Antibody variants against a Curtobacterium protein

The target was the Regulator of ribonuclease activity B domain-containing protein from Curtobacterium: MWPFRKRPETVPSLPTNPVLQQIVQRGGDLSQPRDWVHFVYFPDGGSARAASARIAAAGWNVAVKPSGVEWYVAADQQNVLVDDARLGEAVRFFEGITAETSGAQWDGYEASI

The starting Fv, numbered sequentially along its heavy (H:) and light (L:) chains, with target residues left unprefixed, was: VH: QVQLQESGPGLVKPSETLSLTCTVSGFRYRNFAPHWVRQAPGKGLEWLGVIYYNGKTKYNTPFTSRLTISVDTSKNQFSLKLSSVTAADTAVYYCARLPILDGDHWGQGTLVTVSS VL: EIVLTQSPDFQSVTPKEKVTITCRASQSIRTALHWYQQKPDQSPKLLIKHASELQSGIPSRFSGSGSGTDFTLTINSLEAEDAATYYCQQEFRGRYTFGQGTKLEIK

The two are predicted to dock like this:
């Protein structure tokens, strides 16, 4: 027999990734679809555009923009479930992009609440 | 290392548009989503709004009809326009990155006085 | 809209004393609450994030607690440099509001 509580909110298993943990802390529900975006920086526009074509072919919406002397690709997916497994898959993919492109640096990701 | 700097006119006439720029330096940022926050003299902090990497905005409800926030990533600049100002819009205006994982960053603030 | 109400609005305090500032939210915000310090003529500075996490570089005399609607900032042994205005701020579900502020002065 365990104590009754007035009402706990149904909370999914706590994820291992800190960004997903913050979504839950900020009142998000990881069982619901959300938008997320990854940023990859390149030393020039040619390398950014080349990588963007590969990123788009992998199912990402891409935007290529200058930022000072660098260029970046913003790669987003909308209305998807983002859990530890999908995050791990994306991390491996973007690490692959940076490993294959000289001077490229993956600069992290953000997700909506 | 990260620096934000507000710039723009310190004096704006009533009924005109207040226009400010936030320049970001010292870090690589792509989707720098500055929040604009203001503080009237002797008063508390008031959140105005934010712009995201894709150009979408959220505005504090009282400002939705007068406020426009925009971004120019090639210049690492973010802009605020507040139309139809009155003396009530006199304040120090801050651009800021509010906390997510890695803490906060604030500009120094710039005083804008609305006076005829 | 989520309203944050701080208490007290003002407090005159003696160095070395324990100071407690409260922030009450008009609805549950879980732990989506931050605390800032603002000294005269300066920008706000983050002290505590997510109700209880001490920001890097902030002295350990500062601590935060609470969840849901009731939150507390504590300064365990006040220093003269802690004279400032303190604000709570919430970011529950992508909306942002500040409390009205609590001014601390040294007596």
């Amino acid at each position: 027999m365990w104590p009754f509580r007035k009402r706990p909110e149904t909370v999914p298993s706590l994820p291992t990734n800190p960004v997903l943990q913050q979504i839950v802390q900020r009142g998000g529900d990881l069982s619901q679809p959300r938008d997320w975006v990854h940023f990859v920086y390149f030393p020039d526009g040619g390398s950014a555009r080349a990588a963007s074509a590969r990123i788009a072919a992998a199912g990402w919406n891409v935007a290529v923009k200058p930022s000072g002397v660098e260029w970046y690709v913003a790669a987003d997916q909308q209305n998807v479930l983002v859990d530890d497994a999908r995050l791990g898959e994306a991390v491996r993919f973007f690490e692959g992009i940076t490993a294959e492109t000289s001077g490229a640096q993956w600069d992290g990701y953000e997700a909506s609440i | 290392q990260v620096q934000l700097q507000e710039s723009g006119p310190g004096l704006v006439k009533p009924s005109e548009t207040l226009s400010l720029t936030c320049t970001v330096s010292g870090f690589r940022y792509r989707n720098f989503a500055p929040h604009w926050v203001r503080q009237a003299p002797g008063k508390g902090l008031e959140w105005l709004g934010v712009i995201y990497y894709n150009g979408k905005t959220k505005y504090n409800t009282p400002f939705t009809s007068r406020l426009t926030i925009s971004v120019d990533t090639s210049k690492n600049q973010f802009s605020l326009k507040l139309s139809s100002v009155t003396a009530a819009d006199t304040a120090v205006y801050y651009c800021a990155r509010l906390p997510i994982l890695d803490g906060d960053h604030w500009g120094q603030g710039t005083l804008v006085t609305v006076s005829s | 809209e989520i309203v944050l109400t701080q208490s007290p609005d003002f407090q005159s305090v003696t160095p070395k004393e324990k100071v407690t500032i409260t922030c009450r939210a008009s609805q549950s915000i879980r732990t989506a609450l931050h605390w800032y310090q603002q000294k005269p003529d300066q920008s706000p500075k983050l002290l505590i994030k997510h109700a209880s996490e001490l920001q890097s570089g902030i002295p350990s005399r500062f601590s935060g607690s609470g969840s849901g609607t009731d939150f507390t900032l504590t300064i365990n042994s006040l220093e003269a440099e802690d004279a400032a205005t303190y604000y709570c701020q919430q970011e529950f579900r992508g909306r942002y509001t500040f409390g009205q502020g609590t001014k601390l002065e040294i007596k």

All structures and binding effects described here were computed, not measured.

In silico, H:Y29I/L:I29H sharply lowered affinity relative to the start, which remained the template. H:Y29 in CDR-H1 had made a backbone hydrogen bond to Y41, while L:I29 in CDR-L1 had only grazed Q25. No reliable pose emerged, and neither mutation could be blamed alone.

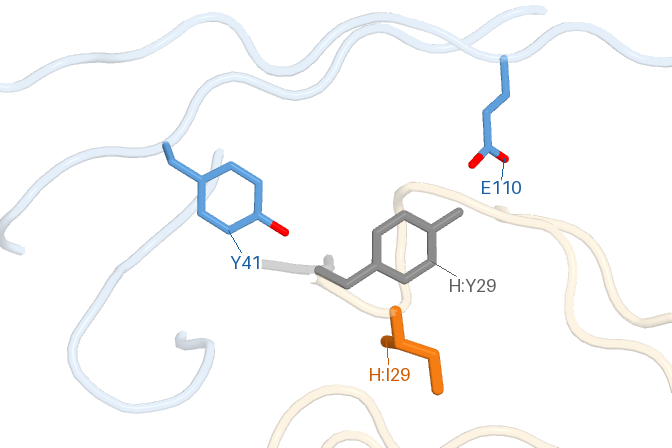
H:Y29I near Y41 and E110, with the old side chain gray, the new one orange and target residues blue. The close-ups each come from a single predicted structure, whose polar contacts are dashed; the discussion ignores those that don't recur across predictions.

H:L101W was worth a look because it improved predicted binding. Like leucine, this CDR-H3 tryptophan lay against V19 and Q22, perhaps covering more of their helix. Elsewhere, H:P99 gained a backbone hydrogen bond to R26 as L:Y96 lost its bond there. This variant became the template.

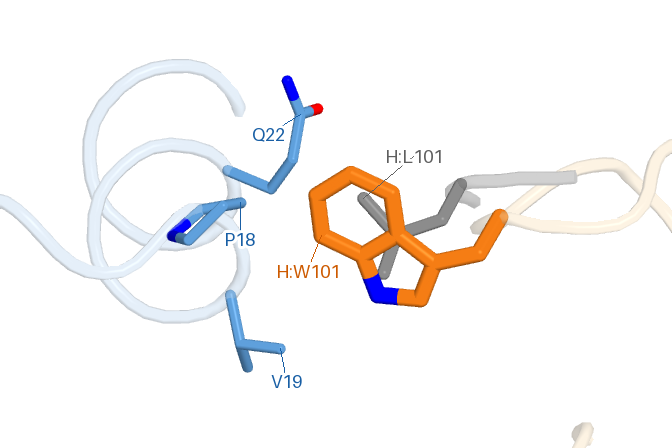
H:L101W beside P18, V19 and Q22.

Under L:R93L, modelled binding was about the same, and the template stayed. This CDR-L3 residue lost a hydrogen bond to the G27 backbone but kept its main-chain bond with R26 and its packing against G27, suggesting that the positive charge was dispensable.

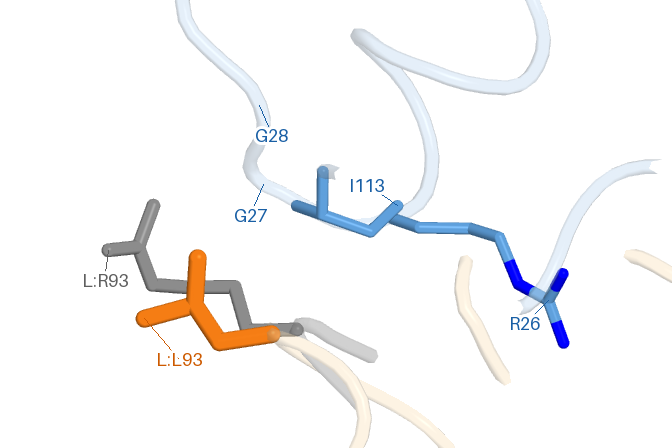
L:R93L with R26, G27, G28 and I113.

Predicted binding after H:W101L/L:E91D was improved, and both mutations were carried forward. The restored leucine contacted P18, V19 and Q22. L:D91 in CDR-L3 kept the salt bridge and packing with R26 and added a backbone hydrogen bond. As the only remaining difference from the start, aspartate earned the credit, probably because the shorter acid fitted R26 better.

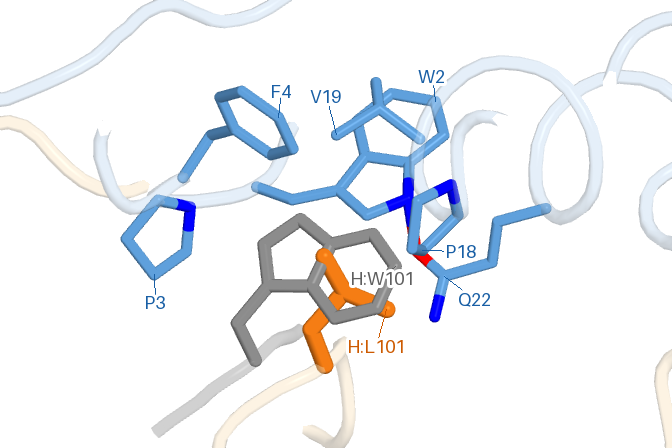
H:W101L among W2, P3, F4, P18, V19 and Q22.

With H:Y52W/H:D102T present, the binder's hold was expected to loosen, and the pair was dropped. Neither position, in CDR-H2 and CDR-H3 respectively, touched the target consistently before or after, so the contacts did not explain the loss.

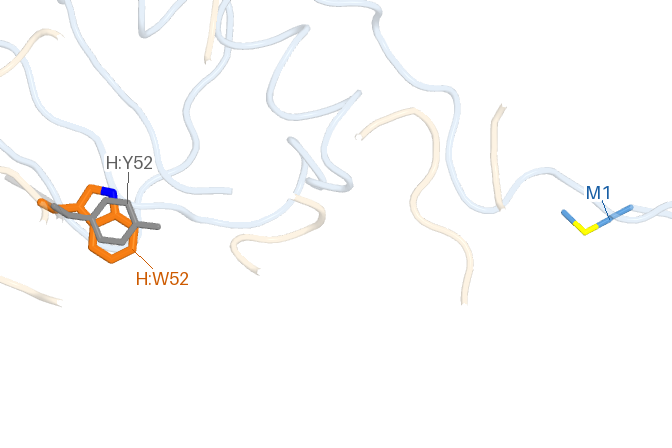
H:Y52W with the target's M1.

In silico, H:R28L/H:I100S lowered affinity and was not kept. H:R28 in CDR-H1 had lain against Y41 and D107, formed a salt bridge with E70 and hydrogen-bonded to Q105; leucine merely brushed Y41 and S67. H:100 in CDR-H3 made marginal contact either way, so the missing arginine was the likelier cause, though not isolated here.

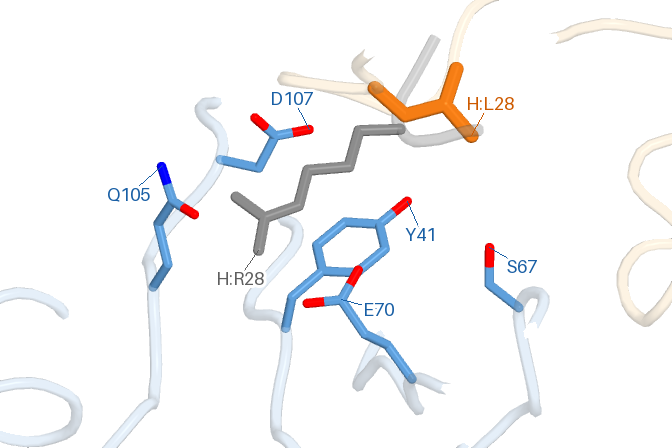
H:R28L with Y41, S67, E70, Q105 and D107.

H:N31D merited attention because it impaired predicted binding, leaving the template unchanged. This CDR-H1 asparagine had skimmed E110, and aspartate skimmed both Y109 and E110, possibly bringing like charges too close. Farther away, L:D91 and L:Y96 lost hydrogen bonds to R26.

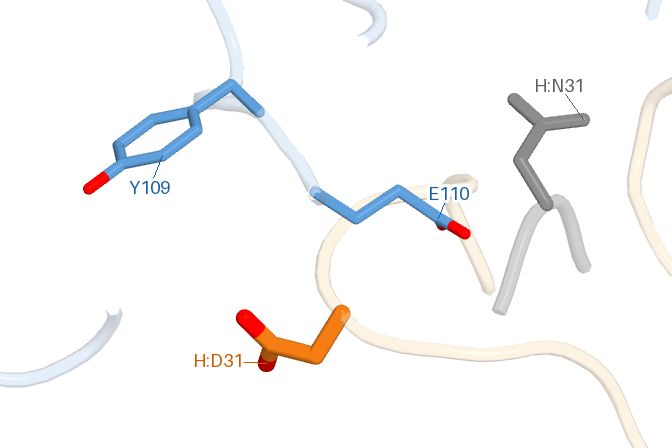
H:N31D near Y109 and E110, with the old binder laid onto the new pose.

Under L:D91S, computed binding was far worse, so aspartate stayed. Serine retained none of the salt bridge, packing or backbone hydrogen bond with R26, and the pose shifted. A small neutral side chain apparently could not hold the arginine that helped position the light chain.

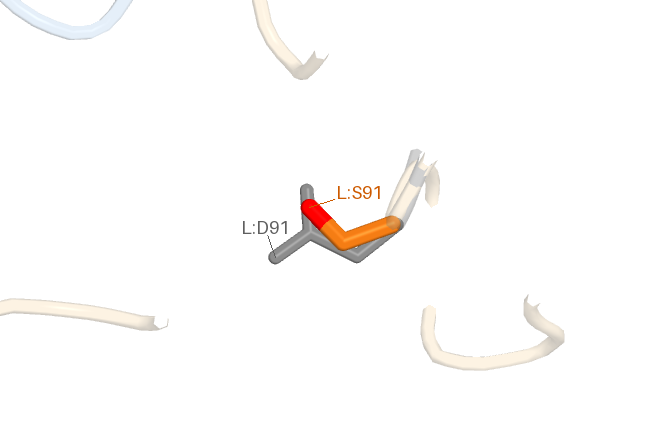
L:D91S, with the old binder laid onto the new pose.

Predicted binding after H:R28P/L:D91E was greatly reduced, with no dependable pose, and neither mutation was kept. Proline removed the charge that had paired with E70 and may have distorted CDR-H1, while glutamate undid the earlier shortening beside R26. Their shares could not be separated.

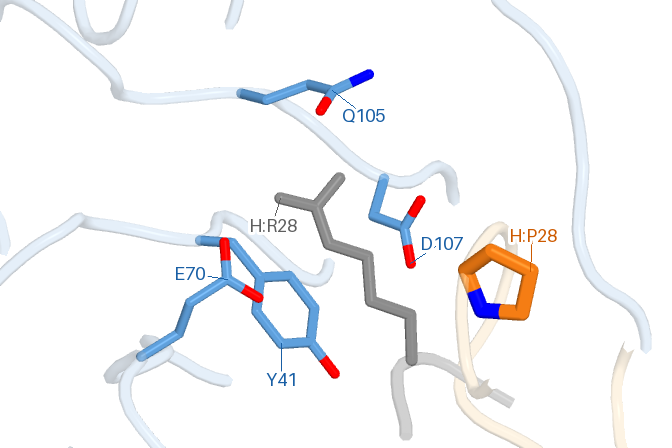
H:R28P with Y41, E70, Q105 and D107, the variant laid onto the earlier design's pose.

With H:R28F in place, the modelled hold loosened severely, and arginine was retained. Phenylalanine found no lasting contact where arginine had engaged Y41, E70, Q105 and D107. This single mutation suggested that hydrophobic bulk could not replace a long, positive side chain on that acidic patch.

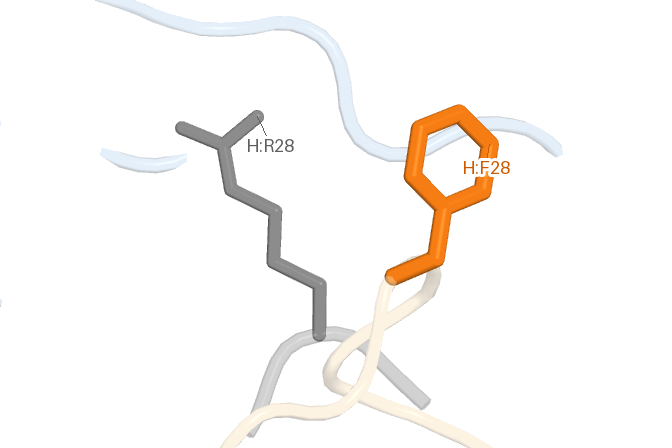
H:R28F, with the old binder laid onto the new pose.

In silico, H:R28Y/L:R93D greatly lowered affinity and was discarded. Tyrosine only grazed D107, while L:D93 kept the main-chain bond with R26 but lost its contacts with G27, and the pose moved. The result matched the other replacements of H:R28, although the aspartate may also have contributed.

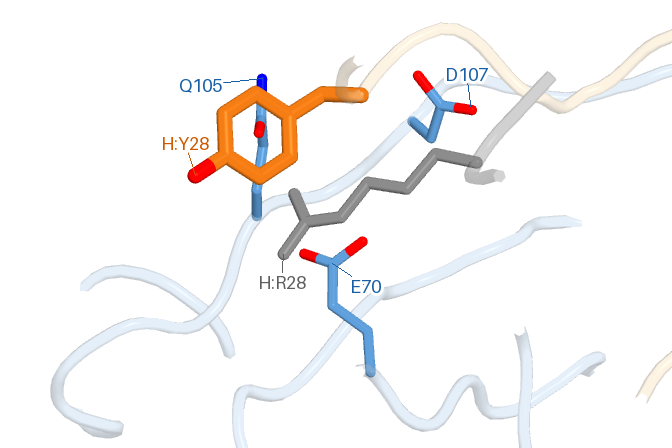
H:R28Y with E70, Q105 and D107, the old binder laid onto the new pose.

L:G94D deserved a look because it improved predicted binding. Glycine in CDR-L3 had scarcely reached R26, whereas aspartate formed a salt bridge with it, plausibly reinforcing the one from L:D91. H:Y53 also gained a hydrogen bond to D76. This variant became the template.

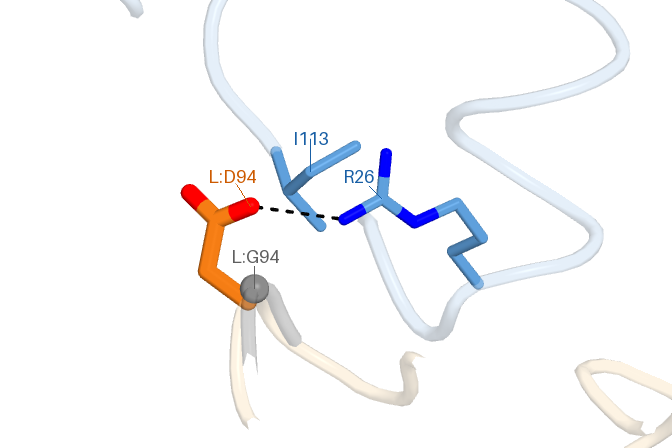
L:G94D beside R26 and I113.

Under H:I100S/L:R93T, computed binding was worse, and the template stood. H:100 remained in slight contact with Q22, but L:T93 lost the main-chain bond with R26 and the contacts with G27. The L:D94 salt bridge and L:Y96 hydrogen bond to R26 also disappeared. Beta-branched threonine may have disturbed CDR-L3, though H:I100S was never tested alone.

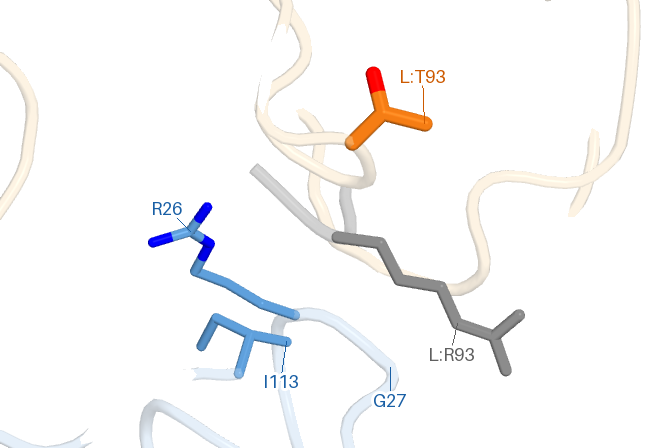
L:R93T with R26, G27 and I113.

Predicted binding after L:A32Y/L:R93Y fell steeply, and the pair was set aside. L:A32 in CDR-L1 had sat against R26, and L:R93 had engaged R26 and G27. Two large rings might have crowded this site, but there was no trustworthy pose to confirm it.

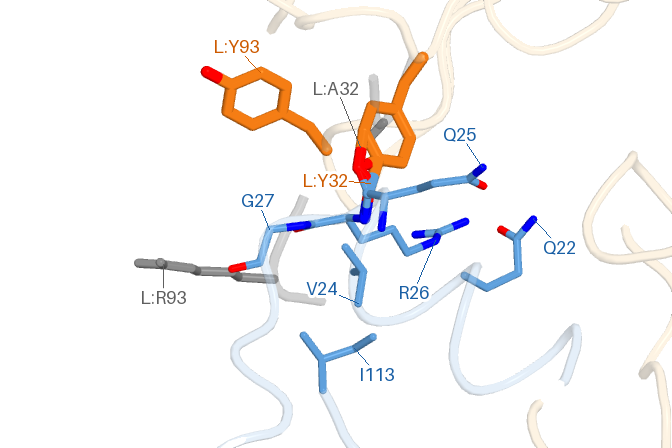
L:A32Y/L:R93Y with Q22, V24, Q25, R26, G27 and I113.

With H:G55E/L:R93L present, the hold was predicted to tighten, and both entered the template. Glutamate in CDR-H2 made a salt bridge with K65, where glycine had had no stable contact. Leucine again preserved the R26 main-chain bond and G27 packing. Since L:R93L alone had been neutral on an earlier template, the new salt bridge probably supplied the gain.

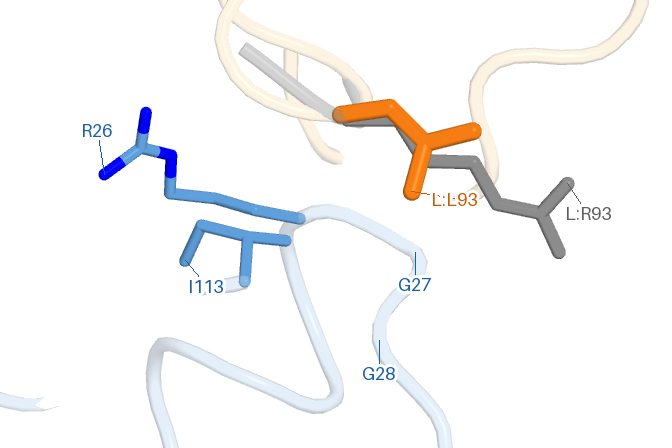
L:R93L beside R26, G27, G28 and I113.

In silico, H:N31T left affinity about the same and was not adopted. Threonine, like asparagine, only brushed E110. Elsewhere, H:R28 gained packing against Q105 and H:Y29 lost it against F39. This peripheral position seemed to tolerate a neutral polar residue better than an acid.

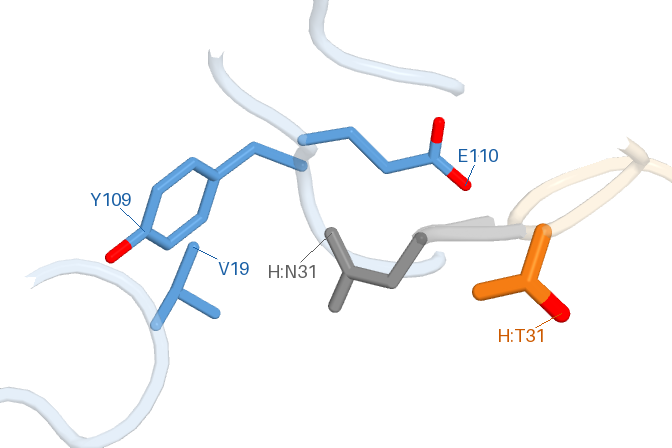
H:N31T with V19, Y109 and E110.

The best design overall carried H:G55E/L:E91D/L:R93L/L:G94D and was predicted to bind far better than the start, with a confidently modelled interface: VH: QVQLQESGPGLVKPSETLSLTCTVSGFRYRNFAPHWVRQAPGKGLEWLGVIYYNEKTKYNTPFTSRLTISVDTSKNQFSLKLSSVTAADTAVYYCARLPILDGDHWGQGTLVTVSS VL: EIVLTQSPDFQSVTPKEKVTITCRASQSIRTALHWYQQKPDQSPKLLIKHASELQSGIPSRFSGSGSGTDFTLTINSLEAEDAATYYCQQDFLDRYTFGQGTKLEIK

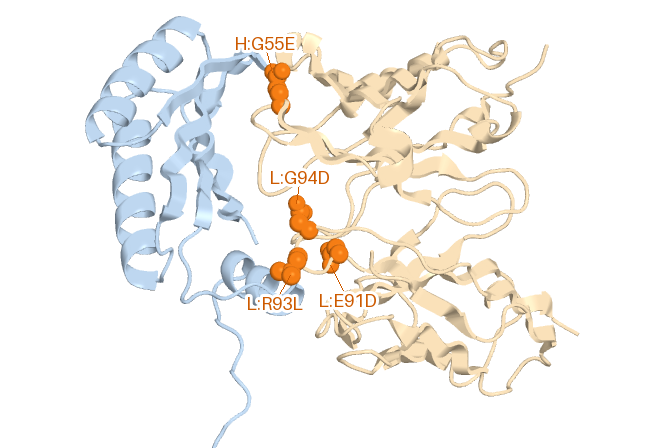
The final complex, target pale blue and binder pale orange, with side chains that differ from the start as orange spheres.

Taken together, the predictions favored a binder that complemented two oppositely charged sites. R26 was best met by aspartates at L:91 and L:94, supported by L:A32, L:F92 and L:Y96, with leucine or arginine at L:93 preserving the main-chain bond and G27 packing. The acidic patch at E70 and D107 called for arginine at H:28, with H:R30 alongside. An acid at H:55 appeared to add a useful link to K65. Nonpolar contact came from H:Y53 against V37, F39 and A74, and from leucine or tryptophan at H:101 against V19 and Q22.

The predictions disfavored every variant that replaced H:R28, as well as serine at L:91 and aspartate at H:31 near E110. On the weaker evidence of paired mutations, they also argued against bulk at L:32 and against threonine, aspartate or tyrosine at L:93.